# Editing a minibinder against a glutaredoxin domain-containing protein

The binder covered a surface of its target, a glutaredoxin domain-containing protein, formed by a helix and neighboring loops. The helix offered nonpolar side chains, while the loops supplied charged and polar groups.

Target sequence: MKVEIYGKENCPHCKNAVQLCEMRGLEYYYYDVSDQETGMELITELTNRIGTRPKSVPQIFIDNQHVGGYTQFHCALDAARNM

Starting minibinder, 92 residues: SWEKLKKIYFEFLDEILEAIKKLSKDPELKKLYEKNKKFMKEFFEKNDKEMRNFVIMHAESFVEKVGKLGDEELKEEAKKKFEEFLEKVKSQ

Here is the predicted structure of the unmutated complex.
Amino acid sequence: MKVEIYGKENCPHCKNAVQLCEMRGLEYYYYDVSDQETGMELITELTNRIGTRPKSVPQIFIDNQHVGGYTQFHCALDAARNM
Amino acid sequence: SWEKLKKIYFEFLDEILEAIKKLSKDPELKKLYEKNKKFMKEFFEKNDKEMRNFVIMHAESFVEKVGKLGDEELKEEAKKKFEEFLEKVKSQ
């Protein structure tokens, strides 16, 4: 299971998503869309992956599937655990 | 409008630059300002009003970076300018 998080610094839901990955021992990658060198490319990539302009962060993917924000991520992980 | 938001944003950046000049001699703060200015010029060119929340997010992130490099006085001044920026944006 590979998790990808598009987020920024000082973002509570982004931090909670990372913490949940670490507590569950998940492989995850964090993409900082506020980074002044790579942020524009990351926003373009994110837009292409979800098919619309993102309205907020975090935007989270599990195994290349867009699950949404933190609430959707937490629900998706809980559903997988109960299976 | 997108052009009005752009004007408000770059006025906010001008105020941060003035605070940096007044309160700091650290060349890294001016470099941070210049890099952010270049990034946001491109951001406004390539995007439109659907990305309004990301303009606010980038302004907040910039102020946080300024606060990490600057002293307490600069940090407080930058936060004050960000709050003024937010009020102007919300009044649209």

All structures and binding outcomes described here were computed rather than measured.

At the start, binder helix 2 lay against target Gln36, Glu37, Gly39, Met40 and Ile43. The following binder loop met target Arg53, and helix 3 ran past target Ile43 and Ser34 toward Lys8, Glu9 and Asn10. Each variant was made from the best design so far.

## 1. His58→Phe

Compared with the starting design, the binder carrying His58→Phe showed a gain in predicted affinity. In helix 3, histidine had rested against target Ser34. Phenylalanine kept that contact and also reached target Ile43, which binder Phe43 ceased to touch, while binder Asn36 gained a backbone hydrogen bond to target Gln36. A nonpolar ring plausibly suited the isoleucine better. The edit was carried forward.

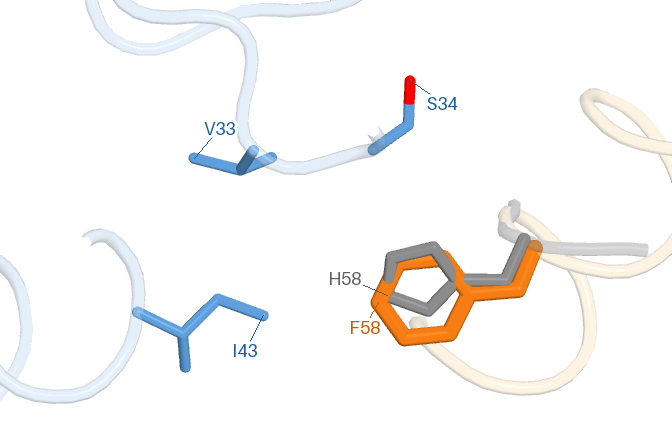
His58→Phe beside target Val33, Ser34 and Ile43, with the old side chain gray, the new one orange and target residues blue. In every panel, a dashed line is a polar contact in that particular model; a bond that most other predictions lack is treated as absent in the text.

## 2. Glu42→Pro + Glu60→Gln + Lys68→Leu

The Glu42→Pro + Glu60→Gln + Lys68→Leu variant was predicted to engage the target far less strongly than the best design so far. It could not be placed reliably and was dropped. Binder Glu42 had touched target Met40, while binder Glu60 and Lys68 had formed salt bridges with target Lys8 and Glu9. Either the lost charges or a proline distorting helix 2 could have contributed.

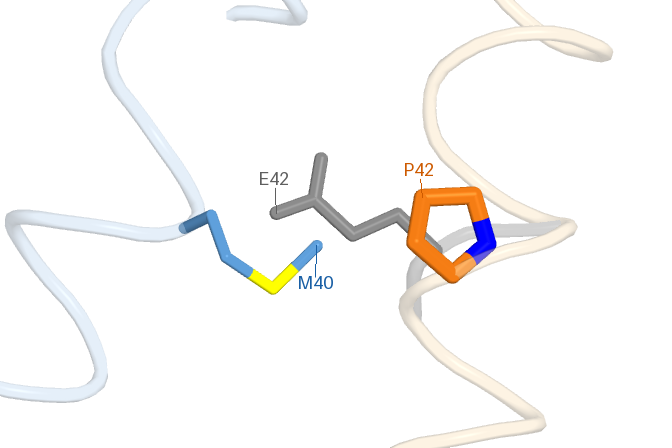
Glu42→Pro near target Met40, with the variant laid onto the earlier design's pose.

## 3. Met57→Lys + Glu60→Leu

The sequence containing Met57→Lys + Glu60→Leu bound far more loosely in the prediction and was discarded. Its position on the target was uncertain. Both original helix 3 residues had met target Lys8, methionine by packing and glutamate through a salt bridge. Adding a positive charge there while removing a negative one may have turned attraction into repulsion.

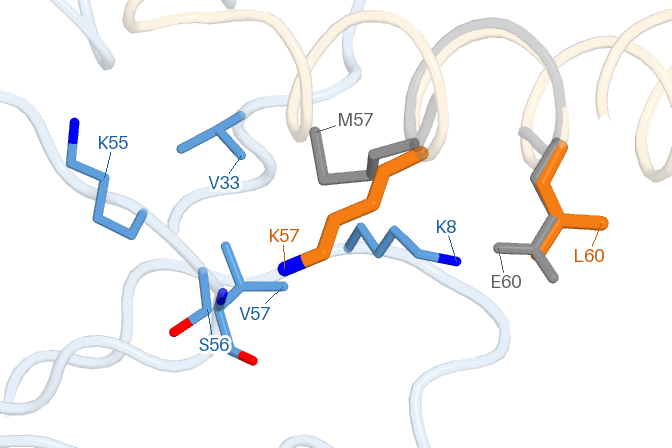
Met57→Lys + Glu60→Leu overlaid on the earlier pose, near target Lys8, Val33 and Val57.

## 4. Leu32→Thr + Lys35→Thr

With Leu32→Thr + Lys35→Thr, predicted affinity stayed about level with the best design so far. In helix 2, Thr32 gave up a marginal contact with target Gln36. Binder Thr35 still touched that glutamine but lacked lysine's salt bridge to target Glu37, suggesting that the bridge contributed little. Neither edit was kept.

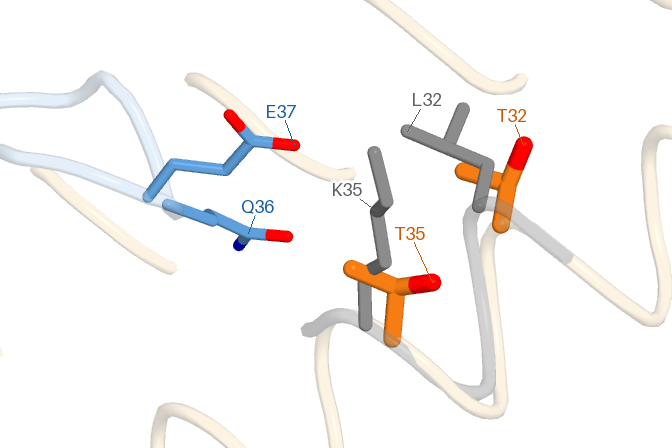
Leu32→Thr + Lys35→Thr beside target Gln36 and Glu37.

## 5. Phe39→Leu

The binder carrying Phe39→Leu showed essentially no change in computed affinity. The helix 2 ring had covered target Gln36, Gly39 and Met40, whereas leucine reached only Gln36, and binder Asn36 lost its backbone hydrogen bond. In possible compensation, binder Phe58 met target Gly39, and binder Ser61 formed hydrogen bonds to target Ser34 and Gln36. Phenylalanine stayed.

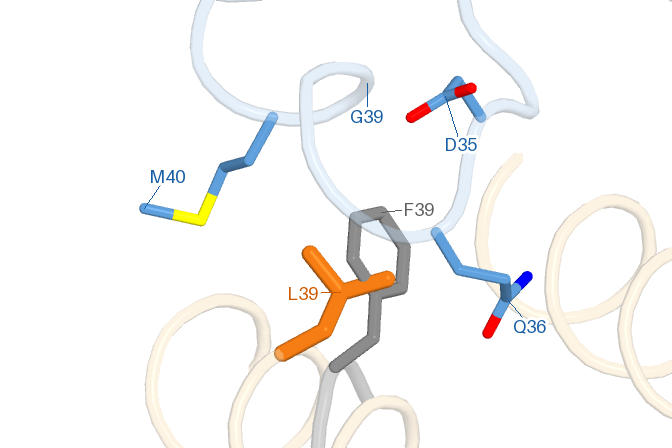
Phe39→Leu with target Asp35, Gln36, Gly39 and Met40.

## 6. Met51→Trp

The Met51→Trp variant was predicted to engage the target less strongly than the best design so far. Methionine in the binder loop had lain against target Arg53, but no dependable arrangement emerged with tryptophan. The bulky ring may have been hard to accommodate in this particular sequence, although no contacts were available to confirm that. The variant was set aside.

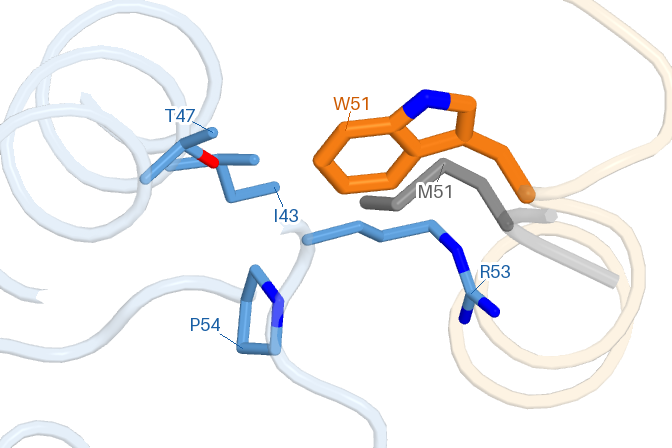
Met51→Trp with target Ile43, Thr47, Arg53 and Pro54.

## 7. Lys35→Tyr + Glu50→Gln

The sequence containing Lys35→Tyr + Glu50→Gln was expected to bind far more loosely. It gave no trustworthy complex and was dropped. The edits removed the charges that had paired helix 2 with target Glu37 and the binder loop with target Arg53. Since variant 4 had tolerated losing the former bridge, binder Glu50 was the likelier loss to matter, though the new tyrosine could also have interfered.

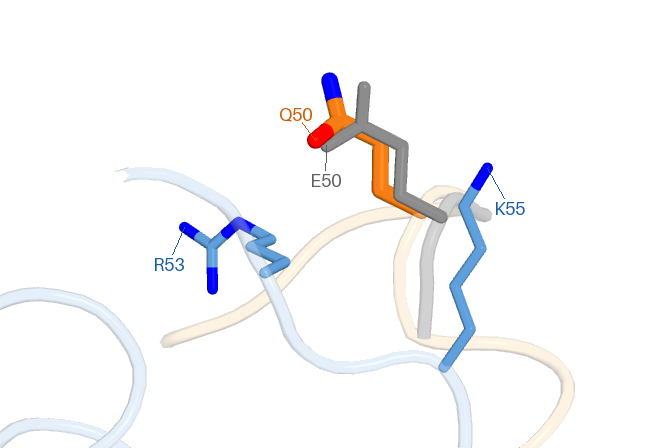
Glu50→Gln beside target Arg53 and Lys55.

## 8. Asn36→Ser + Met51→Trp + Glu64→Leu

With Asn36→Ser + Met51→Trp + Glu64→Leu, predicted affinity rose above that of the best design so far. Binder Ser36 hydrogen-bonded to target Gln36, replacing asparagine's packing and backbone bond. Binder Trp51 retained methionine's contact with target Arg53 and extended to Ile43. In helix 3, Leu64 lay against target Glu9, where glutamate had hydrogen-bonded to target Asn10.

Elsewhere, binder Glu50 and Phe58 gained backbone hydrogen bonds to the target, while binder Asn47 and Asn53 lost their hydrogen bonds. Tryptophan alone had fared worse, so the gain apparently required one or both accompanying edits. All three were carried forward.

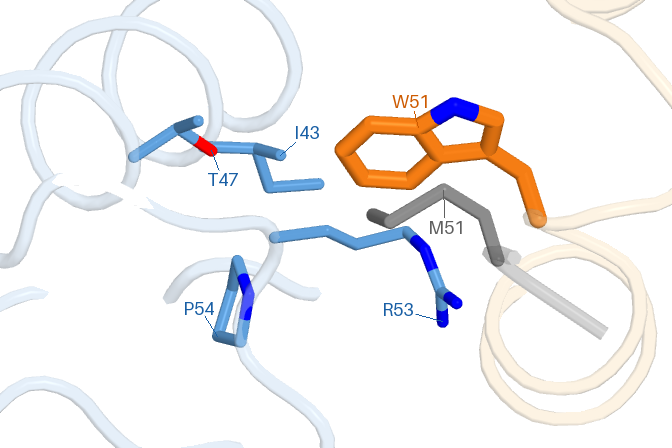
Met51→Trp among target Ile43, Thr47, Arg53 and Pro54.

## 9. Glu60→Gln + Phe62→Gln

Compared with the best design so far, the binder carrying Glu60→Gln + Phe62→Gln showed a large loss of predicted affinity. In helix 3, Glu60 had by now been hydrogen-bonded to target Asn10, and Phe62 had only grazed target Gln36. The variant lacked a reliable placement, leaving the cause unresolved, though phenylalanine may have supported the binder's own fold. Neither edit was kept.

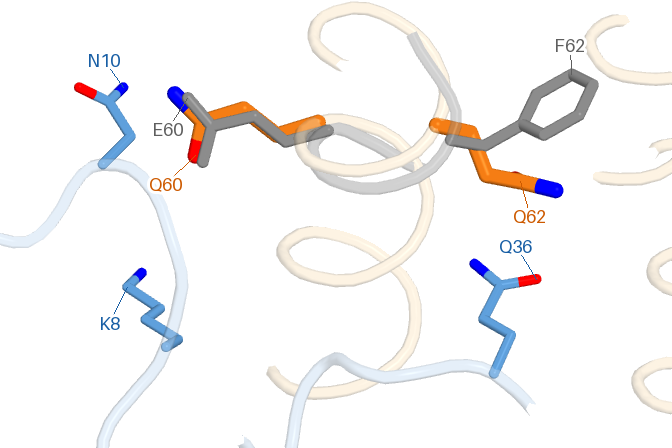
Glu60→Gln + Phe62→Gln superimposed on the earlier pose, with target Lys8, Asn10 and Gln36.

## 10. Ser61→Asp + Lys65→Glu

The Ser61→Asp + Lys65→Glu variant engaged the target far less strongly in the computation and was discarded. From helix 3, Ser61 had hydrogen-bonded to the backbone of target Ser34, and binder Lys65 had formed a salt bridge with target Asp35. The new contacts could not be established, but acidic side chains near that aspartate would plausibly be repelled.

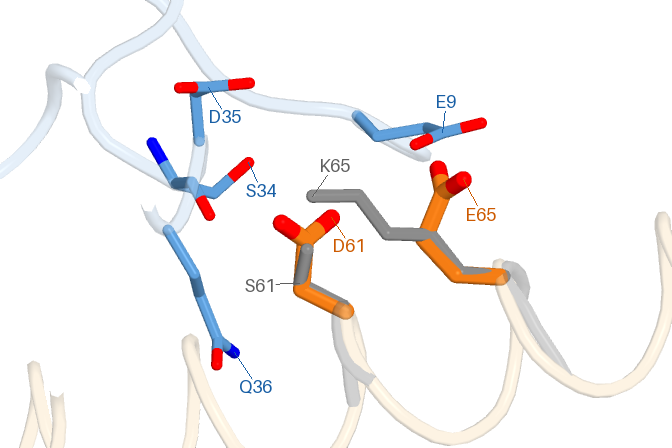
Ser61→Asp + Lys65→Glu laid onto the earlier pose, near target Glu9, Ser34, Asp35 and Gln36.

## 11. Phe58→Ser

The sequence containing Phe58→Ser was predicted to bind far more loosely. The helix 3 ring had spanned target Ser34, Gln36 and Ile43, and with serine no well-defined complex emerged. A small polar side chain probably left this surface uncovered, consistent with the earlier preference for phenylalanine over histidine. Phenylalanine was retained.

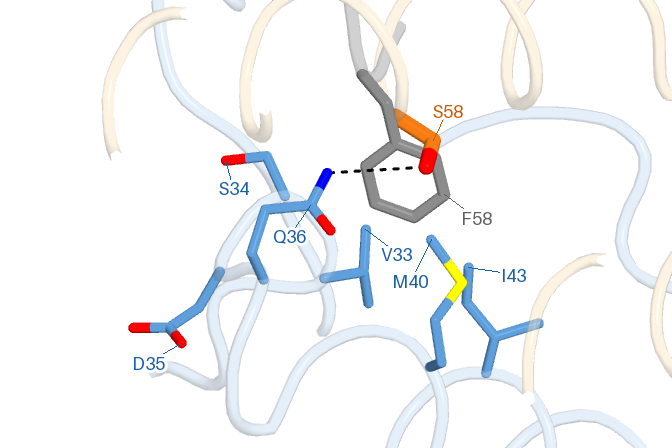
Phe58→Ser amid target residues including Ser34, Gln36, Met40 and Ile43.

## 12. Leu32→Tyr + Lys49→Ser

With Leu32→Tyr + Lys49→Ser, computed affinity climbed above that of the best design so far, and both edits were carried forward. Tyrosine in helix 2 merely brushed target Gln36, where leucine had no lasting contact. Neither lysine nor serine at binder loop position 49 touched the target consistently, and binder Lys65 lost its bridge to target Asp35. The contacts did not explain the gain.

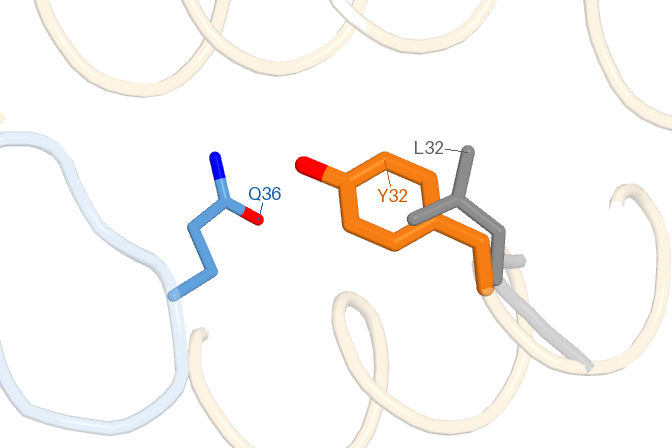
Leu32→Tyr beside target Gln36.

## 13. Asn47→Phe

The binder carrying Asn47→Phe showed a gain in predicted affinity over the best design so far. The loop asparagine had no longer held a target partner, whereas phenylalanine settled against target Met40. Binder Trp51 also reached target Pro54. Aromatic rings pack favorably with methionine, so the edit probably extended the nonpolar interface. It was carried forward.

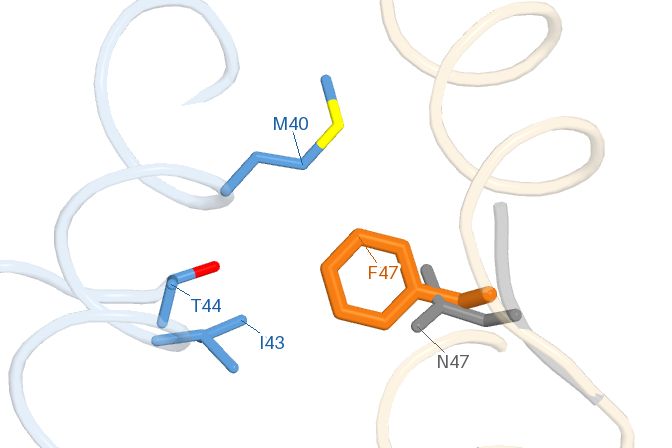
Asn47→Phe with target Met40, Ile43 and Thr44.

## 14. Phe47→Leu

The Phe47→Leu variant was predicted to engage the target far less strongly than the best design so far. Leucine scarcely reached target Met40 from the loop, and a restored salt bridge between binder Glu60 and target Lys8 did not make up the difference. The position appeared to need the ring's reach or flat face as well as nonpolar character. Phenylalanine stayed.

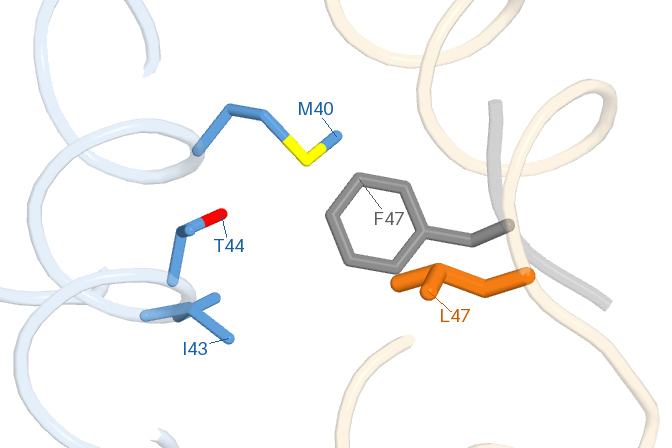
Phe47→Leu with target Met40, Ile43 and Thr44.

## 15. Met57→Asp

The sequence containing Met57→Asp bound more loosely in the prediction and was dropped. Methionine in helix 3 had lain across target Lys8, Val33 and Ser34. Aspartate kept only the lysine, adding a salt bridge to it, and binder Trp51 lost contact with target Pro54. The new charge pair was apparently worth less than the packing it replaced.

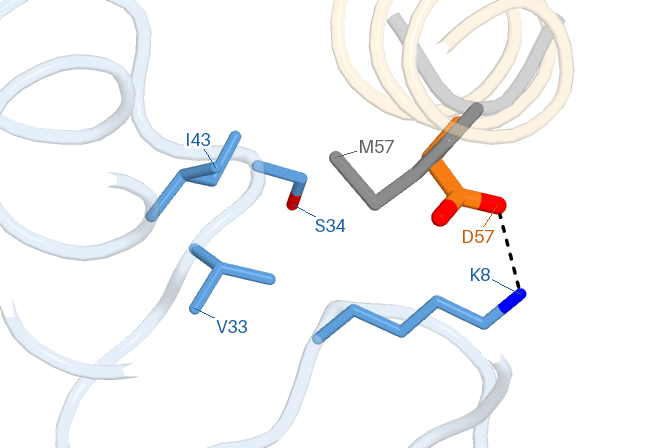
Met57→Asp near target Lys8, Val33, Ser34 and Ile43.

## 16. Ser61→Asp + Lys68→Glu

With Ser61→Asp + Lys68→Glu, predicted affinity sank far below that of the best design so far. In helix 3, position 61 exchanged its hydrogen bond to the target Ser34 backbone for a salt bridge with target Lys8. Binder Glu68 faced target Glu9 with a like charge where lysine had formed a bridge. Binder Met57 also lost packing, and binder Phe58 its backbone hydrogen bond. Repulsion and rearrangement may both have contributed, and neither edit was kept.

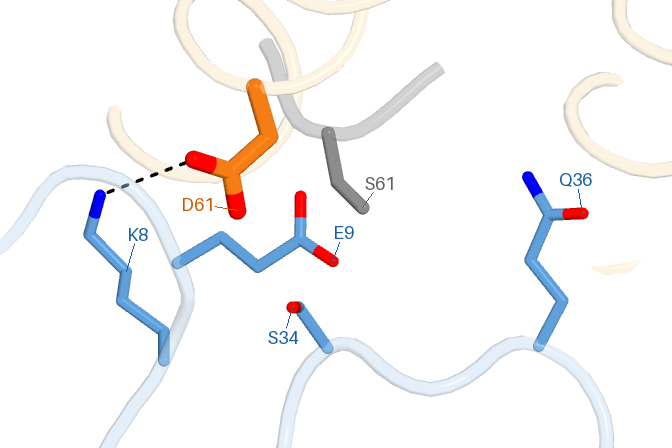
Ser61→Asp among target Lys8, Glu9, Ser34 and Gln36.

## 17. Phe39→Thr

The binder carrying Phe39→Thr showed a loss of computed affinity and was set aside. Threonine in helix 2 hydrogen-bonded to the backbone of target Gln36 but surrendered the ring's packing against target Gln36, Gly39 and Met40. Since leucine had been tolerated in an earlier design, this position seemed to favor nonpolar bulk without strictly requiring a ring.

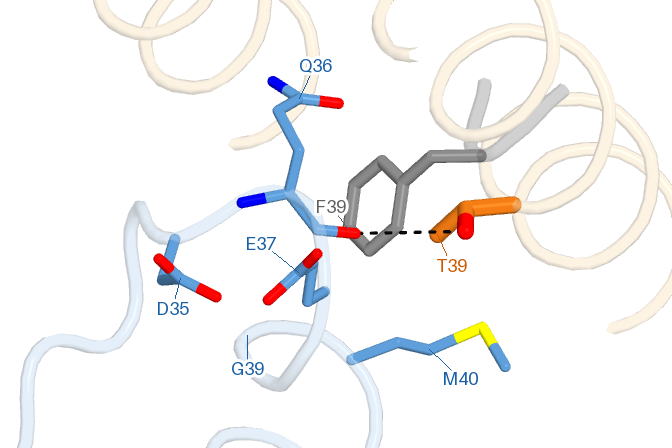
Phe39→Thr beside target residues including Gln36, Gly39 and Met40.

## 18. Tyr32→Ser

The Tyr32→Ser variant was predicted to engage the target about as strongly as the best design so far. Serine lost the faint contact between this helix 2 position and target Gln36. Tyrosine therefore seemed dispensable, hinting that the gain in variant 12 came from Lys49→Ser or from removing leucine. The edit was not adopted.

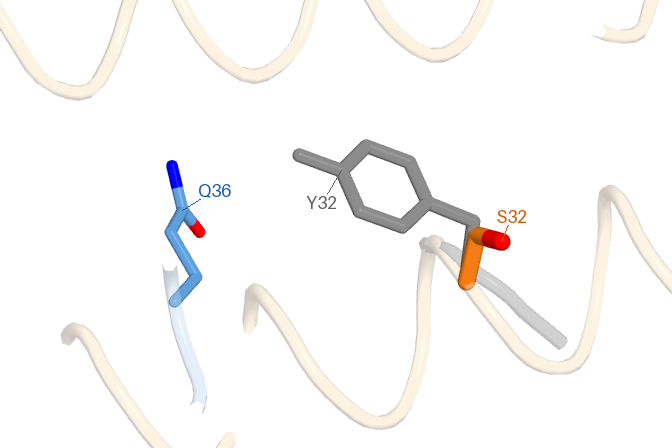
Tyr32→Ser beside target Gln36.

## 19. Phe39→Val + Phe58→Asn + Ser61→Gln

The sequence containing Phe39→Val + Phe58→Asn + Ser61→Gln was expected to bind far more loosely. It could not be positioned with confidence and was discarded. The edits removed rings in helices 2 and 3 that together had covered target Gln36, Met40 and Ile43, and replaced the serine bonded to target Ser34. Lost packing was a plausible cause, but the individual effects could not be separated.

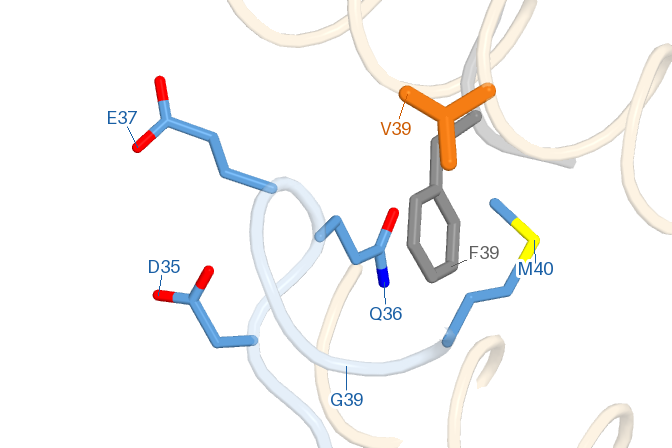
Phe39→Val overlaid on the earlier pose, near target Gln36, Gly39 and Met40.

## The final design and what the target favors

The best design overall was variant 13, predicted to bind far better than the start. It carried Leu32→Tyr + Asn36→Ser + Asn47→Phe + Lys49→Ser + Met51→Trp + His58→Phe + Glu64→Leu.

Final sequence: SWEKLKKIYFEFLDEILEAIKKLSKDPELKKYYEKSKKFMKEFFEKFDSEWRNFVIMFAESFVLKVGKLGDEELKEEAKKKFEEFLEKVKSQ

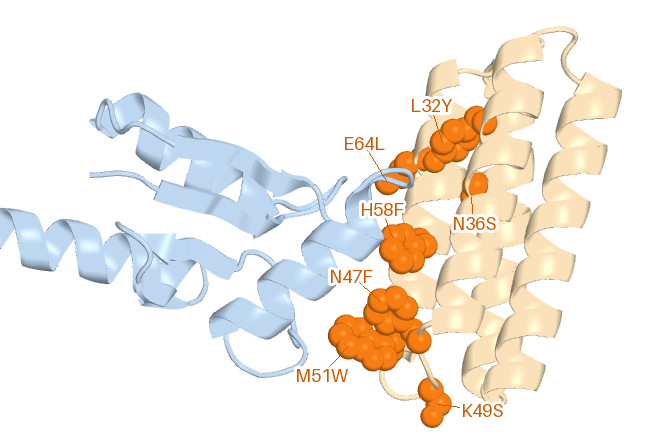
The final complex, with the target pale blue, the binder pale orange and side chains that differ from the start as orange spheres.

The predictions favored broad nonpolar coverage around target Met40 and Ile43. The clearest evidence supported phenylalanine at binder positions 47 and 58. Binder position 39 favored a large nonpolar side chain, and position 57 favored methionine, lying across target Lys8, Val33 and Ser34. Binder Phe43 and Phe54 added packing but were never varied. Binder Trp51 covered target Ile43, Thr47, Arg53 and Pro54, yet was favored only when introduced with Ser36 and Leu64.

Around this patch, the predictions favored keeping complementary polar groups: binder Glu50 against target Arg53, binder Glu60 near target Lys8 and Asn10, binder Ser61 at the target Ser34 backbone, and binder Lys68 against target Glu9. These preferences were less certain, because they rested on combined edits. Binder position 32 accepted varied side chains.

The predictions disfavored shrinking the central rings to small polar residues or trading the packing of binder Met57 for a salt bridge. On the evidence of combined edits, they also argued against proline in helix 2, positive charge beside target Lys8, and acidic side chains facing target Glu9 or Asp35.